Engineer: The target is bacterial 5-carboxymethyl-2-hydroxymuconate delta-isomerase.

Target sequence: MPHFYAECSDNIRREADLPALFAQVNAFLFGTGLFPLAGIRSRAIWLDTWQMADGRHDYAFVHMTLKIGAGRSLACQQQVGEQLFALIQQHFAPLMAQRYLALSLVIEVLPAELSYKQNNVHALFADVARS

Starting binder: SLRNKKEIKILKKQLDIVSVAQLKMLQLSDDMTDAYKSGRGGISLSKEGFDAFMEFKTAFMDVMFERHQYLQKRIKELSQ

Backbone model:
């Protein structure tokens, strides 16, 4: 953990460049030191059935969720959220200038008692924090 | 400058120490959670013990994150 989700209206599939966004998101999250590299996983969910507002224009949206484990204060989460959202805004700025687009980000904290994990990729990066 | 290069080297060493400490806390947190939920690792942990650990983790991560952010900012400034 963490998990980054981008729920996207399908009308921006060719324009959103989510692989580039995810590279930046993953690098940012690792650069905080708050998260193990092998736990960072980003994905897109493309929606083929959706409506934004009144549906009368070619509106687009990207609703993003960052799911994290417990053990960071609200203040820490707010700093991460602000820096992450600034990066997201920068990525989508050209698209925002060209079309109707809504961006949103929420951080969701998952309880430790209800989280179950097994990930054999962590061993590959045991010393990465020192790079 | 050469002075900046020497200071950057010192700051990067400090950043490595902070980063390793953060990683070790993440690893320890997984072990403490397992101990609380199932007694894995040959120890058991009460709810009170687990709650105390999570409070410590929260404080530790707050301090380490602020230090990490400071060191990265200083290195970036001196690298300009």

Analyst: Every structure and binding outcome here is predicted, and none is measured.

Engineer: The first candidate changes the binder by V20L+E66Q. V20 has no stable contact, and E66 grazes target Q79. Is it expected to outperform the starting design?

Analyst: Yes, and it becomes the baseline. L20 brushes target A129, while Q66 hydrogen-bonds to target Q79. That bond may help, though the two changes' effects cannot be separated.

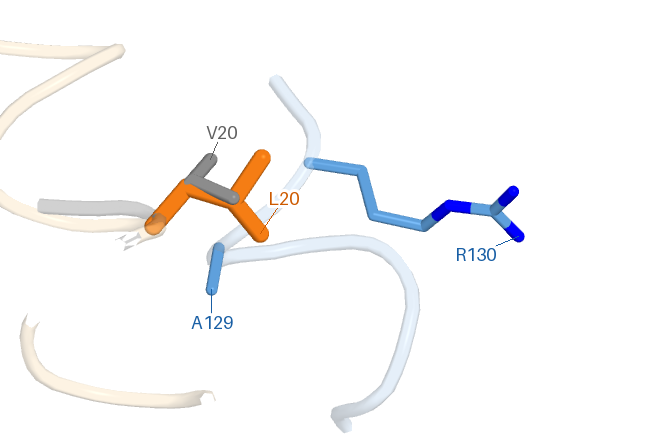
V20L beside target A129 and R130, with the old side chain gray, the new one orange and target residues blue. In every panel, a dashed line is a polar contact in that particular model; the text counts only contacts that most of the models share.

Engineer: In T58G+H68F, the threonine rests on target G71, R72 and S73, and the histidine on target T32. Is this predicted to bind better?

Analyst: No, far worse. No reliable binding arrangement emerges, so the new contacts are unknown. Glycine may destabilize the second helix, or phenylalanine may fit poorly.

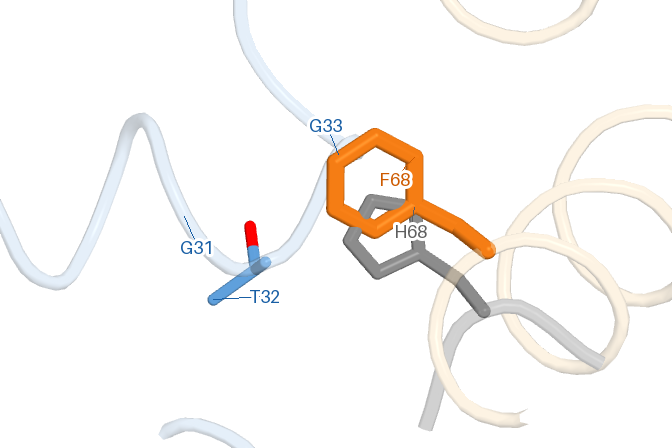
H68F beside target G31, T32 and G33.

Engineer: S19M+H68N replaces that same histidine and a serine skimming target A129. Can it out-bind the baseline?

Analyst: Yes, by prediction, and both changes carry forward. M19 lies against target G31, A129 and R130, while N68 hydrogen-bonds to the backbone of target G31 and T32. Longer nonpolar reach and a compact amide could both contribute.

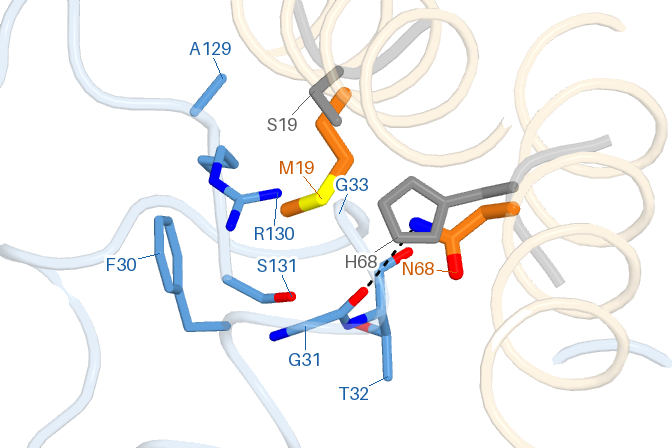
S19M+H68N beside target G31, T32, A129 and R130.

Engineer: K12D replaces a lysine just reaching target R130. Does it outperform the baseline?

Analyst: Predicted binding is on par, so K12 stays. D12 forms a salt bridge and a backbone hydrogen bond with target R130. Perhaps the cost of shedding water offsets them.

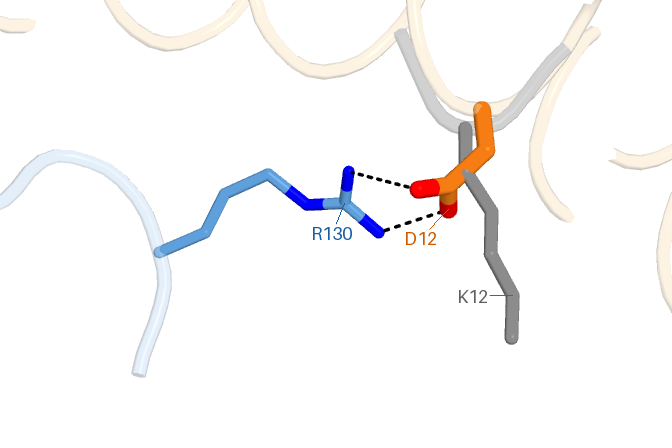
K12D beside target R130.

Engineer: Binder K24 lightly contacts target A126 and D127. Is K24E predicted to be the better binder?

Analyst: Yes, and it is kept. E24 has no steady partner, so its contacts don't explain the gain. Elsewhere, binder T33 picks up target A112, while binder D16 and M19 shed contacts.

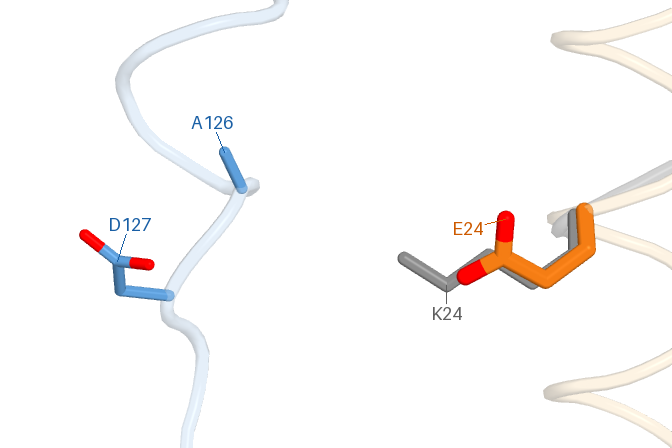
K24E beside target A126 and D127.

Engineer: In K37L+M61H, the lysine lies against target E113 and Y116 and hydrogen-bonds to the target's S115 backbone; the methionine touches target L34. Can this beat the baseline?

Analyst: No, predicted binding falls short. L37 retains only target E113, while H61 still meets target L34. Losing lysine's hydrogen bond plausibly hurts, though the more polar histidine may too.

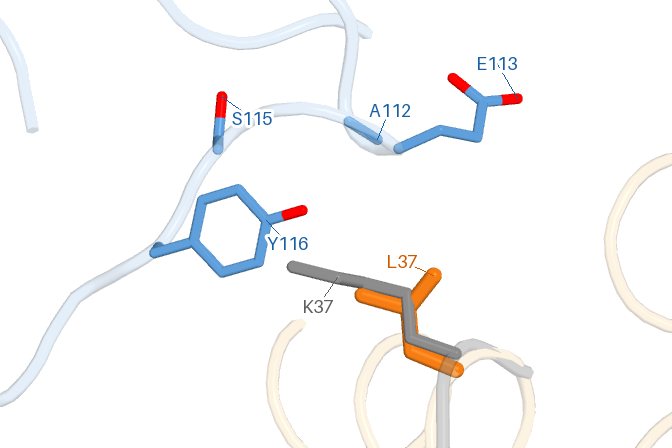
K37L beside target E113, S115 and Y116.

Engineer: D16P+M19L+K37E replaces that lysine, an aspartate without stable contacts, and a methionine now touching target F30 and G31. Does it outperform the baseline?

Analyst: No, it is predicted to underperform. L19 keeps only target F30, and neither P16 nor E37 has a steady partner. Target E113 may repel the glutamate, and proline may distort the first helix.

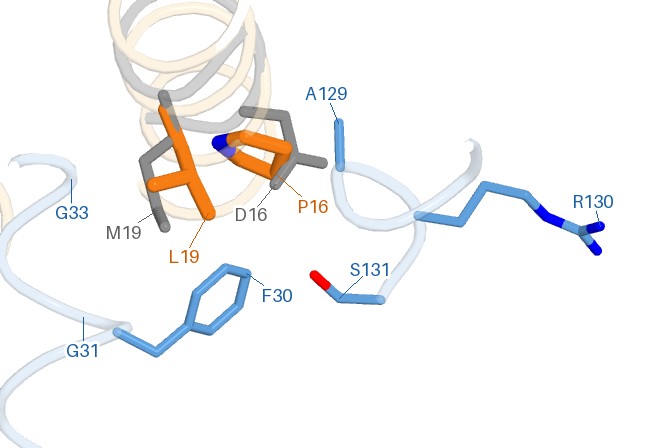
D16P+M19L beside target F30, G31 and R130.

Engineer: Q22L+K37N changes the lysine again, plus a glutamine that touches target G33 and hydrogen-bonds to the target's T32 backbone. Is it predicted to bind better?

Analyst: No, worse. L22 still meets target G33, and N37 only skims target A112, E113 and S115. Both positions lose their bonds to the target's backbone, a likely cost.

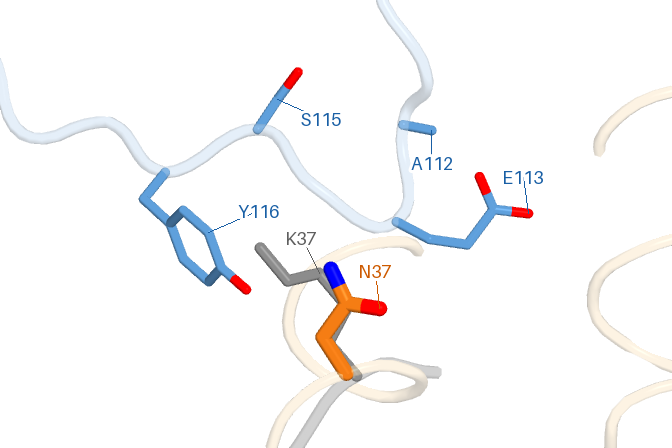
K37N beside target A112, E113, S115 and Y116.

Engineer: In F50Y+K57R, the phenylalanine rests on target A112. The lysine hydrogen-bonds to the target's A70 backbone and touches target G71, near positive R72. Can this out-bind the baseline?

Analyst: No, it falls short in the prediction. Y50 only grazes target A112. R57 bonds to the target's G71 backbone instead, still near R72. Looser packing with unrelieved repulsion may explain it.

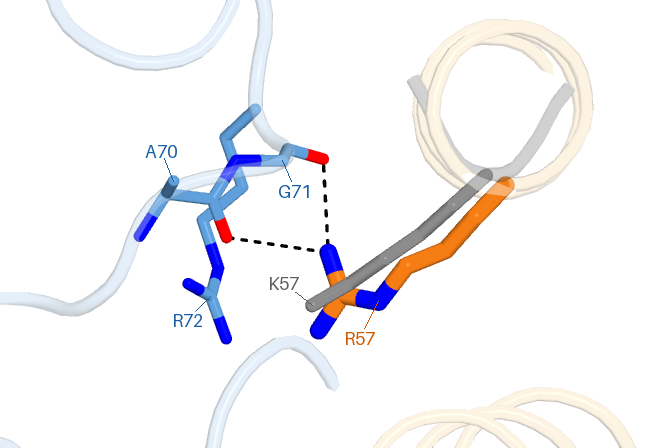
K57R beside target A70, G71 and R72.

Engineer: L26V+K37M replaces a leucine nestled against target L34, F35 and P36, and the lysine bonded to target S115. Does it outperform the baseline?

Analyst: No, predicted binding is far worse. V26 reaches only target P36, and M37 only target E113. Valine seems too short for this hydrophobic loop, and methionine lacks lysine's charged, hydrogen-bonding tip.

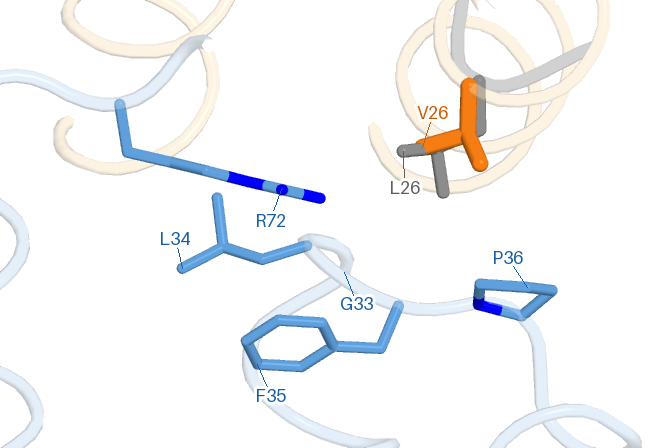
L26V beside target L34, F35 and P36.

Engineer: In I17V+L23Y+K57E, neither I17 nor L23 has a stable contact, and K57 bonds to target A70 near R72. Is this predicted to be the better binder?

Analyst: Yes, and all three changes join the baseline. V17 stays unengaged, Y23 settles against target A129 and R130, and E57 forms a salt bridge with target R72. Added packing and turning repulsion into attraction may both help.

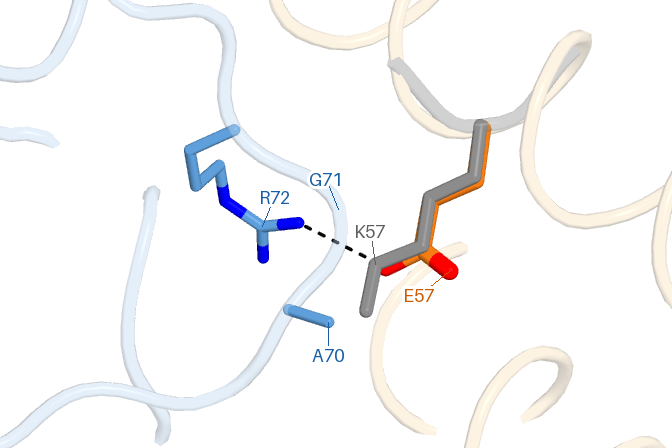
K57E beside target A70, G71 and R72.

Engineer: L26F+N68R replaces the leucine on the target's hydrophobic loop and an asparagine that touches target T32 and bonds to the target's G31 backbone. Can it beat the baseline?

Analyst: No, modelled binding falls short. F26 keeps leucine's partners and R68 keeps the bond, but binder M19 loses target F30 and G31. The bulkier side chains may displace their neighbors.

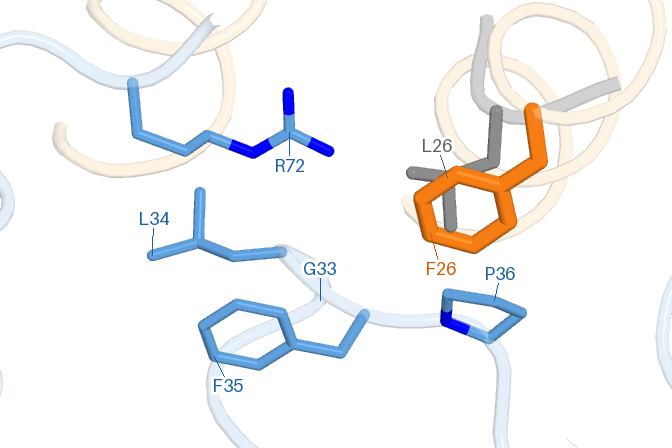
L26F beside target L34, F35 and P36.

Engineer: In D30K+K47I, the original residues form salt bridges with target K117 and E113, respectively. Does this outperform the baseline?

Analyst: No, it is predicted to underperform. Neither replacement holds a contact. Lost charge pairing is the likely reason, and K30 may also repel target K117.

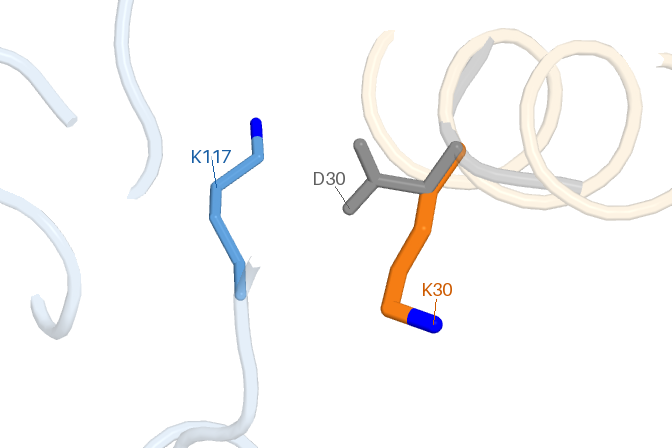
D30K beside target K117.

Engineer: With M19G+Y23L+N68R, the methionine touches target F30 and G31, the tyrosine target A129 and R130, and the asparagine target G31 and T32. Is the candidate predicted to bind better?

Analyst: No, far worse. R68 keeps the backbone bond to target G31, but G19 and L23 have no steady partners. Stripping packing from the first helix probably contributes.

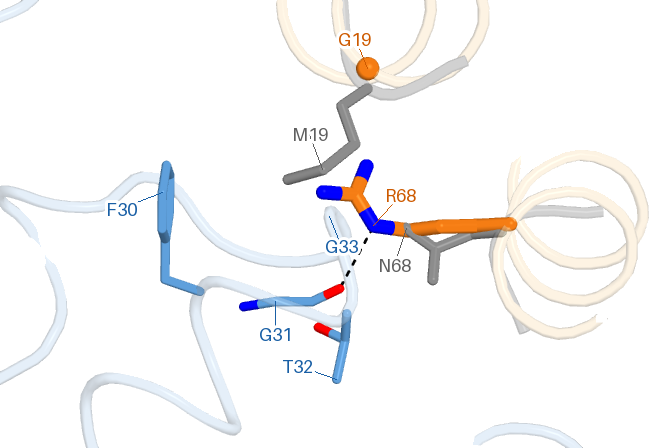
M19G+N68R beside target F30, G31, T32 and G33.

Engineer: E24H+M61V replaces a glutamate that now forms a salt bridge with target R130, and a methionine against target L34 and R72. Can it out-bind the baseline?

Analyst: No, predicted binding falls far short. H24 loses the bridge, V61 only brushes target L34, G71 and R72, and binder E57 loses its bridge too. Methionine's length may support both packing and that neighboring charge pair.

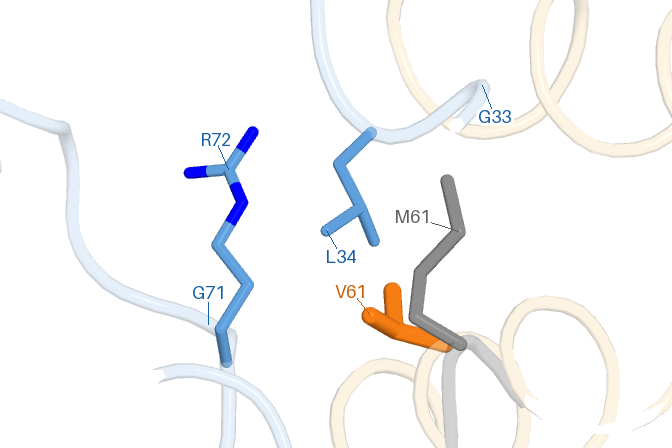
M61V beside target L34, G71 and R72.

Engineer: Q22L+Y23D+M61R changes that methionine, the glutamine bonded to target T32, and the tyrosine on target A129 and R130. Does it outperform the baseline?

Analyst: No, it is predicted to bind far worse. L22 loses the hydrogen bond and D23 disengages. R61 keeps its packing and bonds to the target's G71 backbone, but puts positive charge beside target R72, possibly explaining why binder E57 loses its bridge.

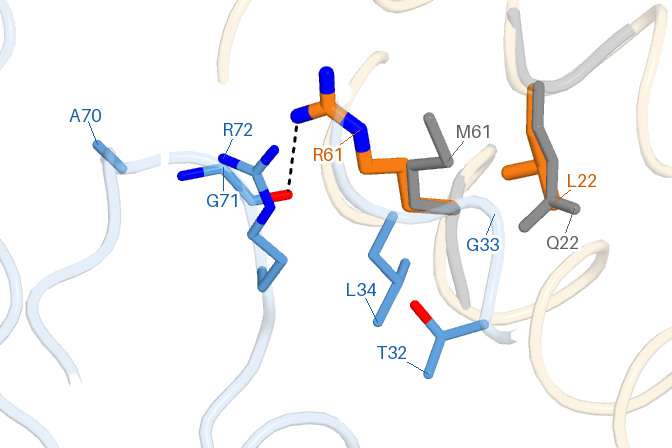
Q22L+M61R beside target T32, L34, G71 and R72.

Engineer: Binder D62 hydrogen-bonds to target S73. Is D62L predicted to be the better binder?

Analyst: No, far worse. L62 merely skims target S73, A75 and C76. This change stands alone, suggesting that the hydrogen bond, which leucine's side chain cannot make, matters greatly.

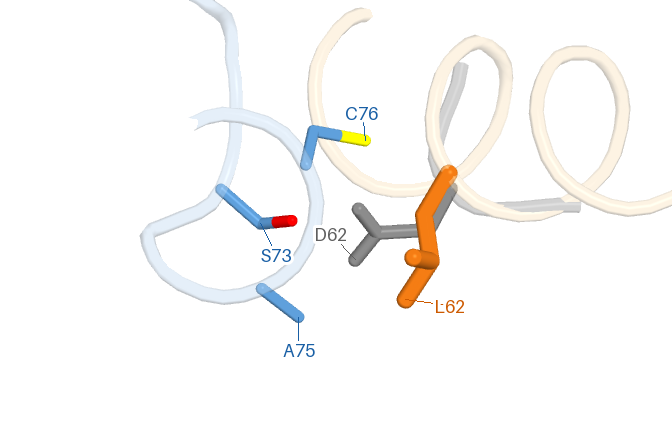
D62L beside target S73, A75 and C76.

Engineer: Which design is best overall?

Analyst: The one carrying I17V+S19M+V20L+L23Y+K24E+K57E+E66Q+H68N. It is predicted to bind far better than the start, with a confidently modelled interface.

Final sequence: SLRNKKEIKILKKQLDVVMLAQYEMLQLSDDMTDAYKSGRGGISLSKEGFDAFMEFETAFMDVMFQRNQYLQKRIKELSQ

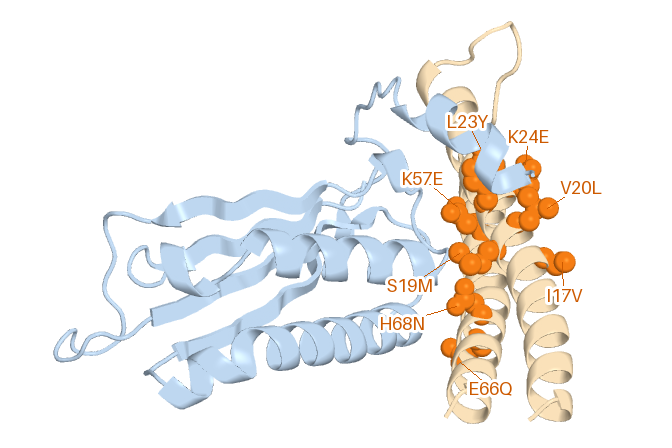
The final complex, with the target pale blue, the binder pale orange and side chains that differ from the start as orange spheres.

Engineer: What does this target want from a binder?

Analyst: The predictions favor hydrophobic packing around target L34, supplied by binder L26, M61 and the unvaried F65. Binder M19 extends it to target F30, and aromatic Y23 to target A129 and R130.

Around that, they favor hydrogen bonds from binder D62 to target S73, from binder Q66 to target Q79, and from binder Q22, K37 and N68 to the target's backbone. Complementary charges pair binder E24, D30, K47 and E57 with target R130, K117, E113 and R72, respectively.

They disfavor leucine at binder position 62, shrinking or enlarging L26, replacing K37 or M61, bulky residues at 68, and glycine or proline within the helices. Among the gains and losses, only K24E and D62L occur alone, so the other preferences are inferred from combined changes.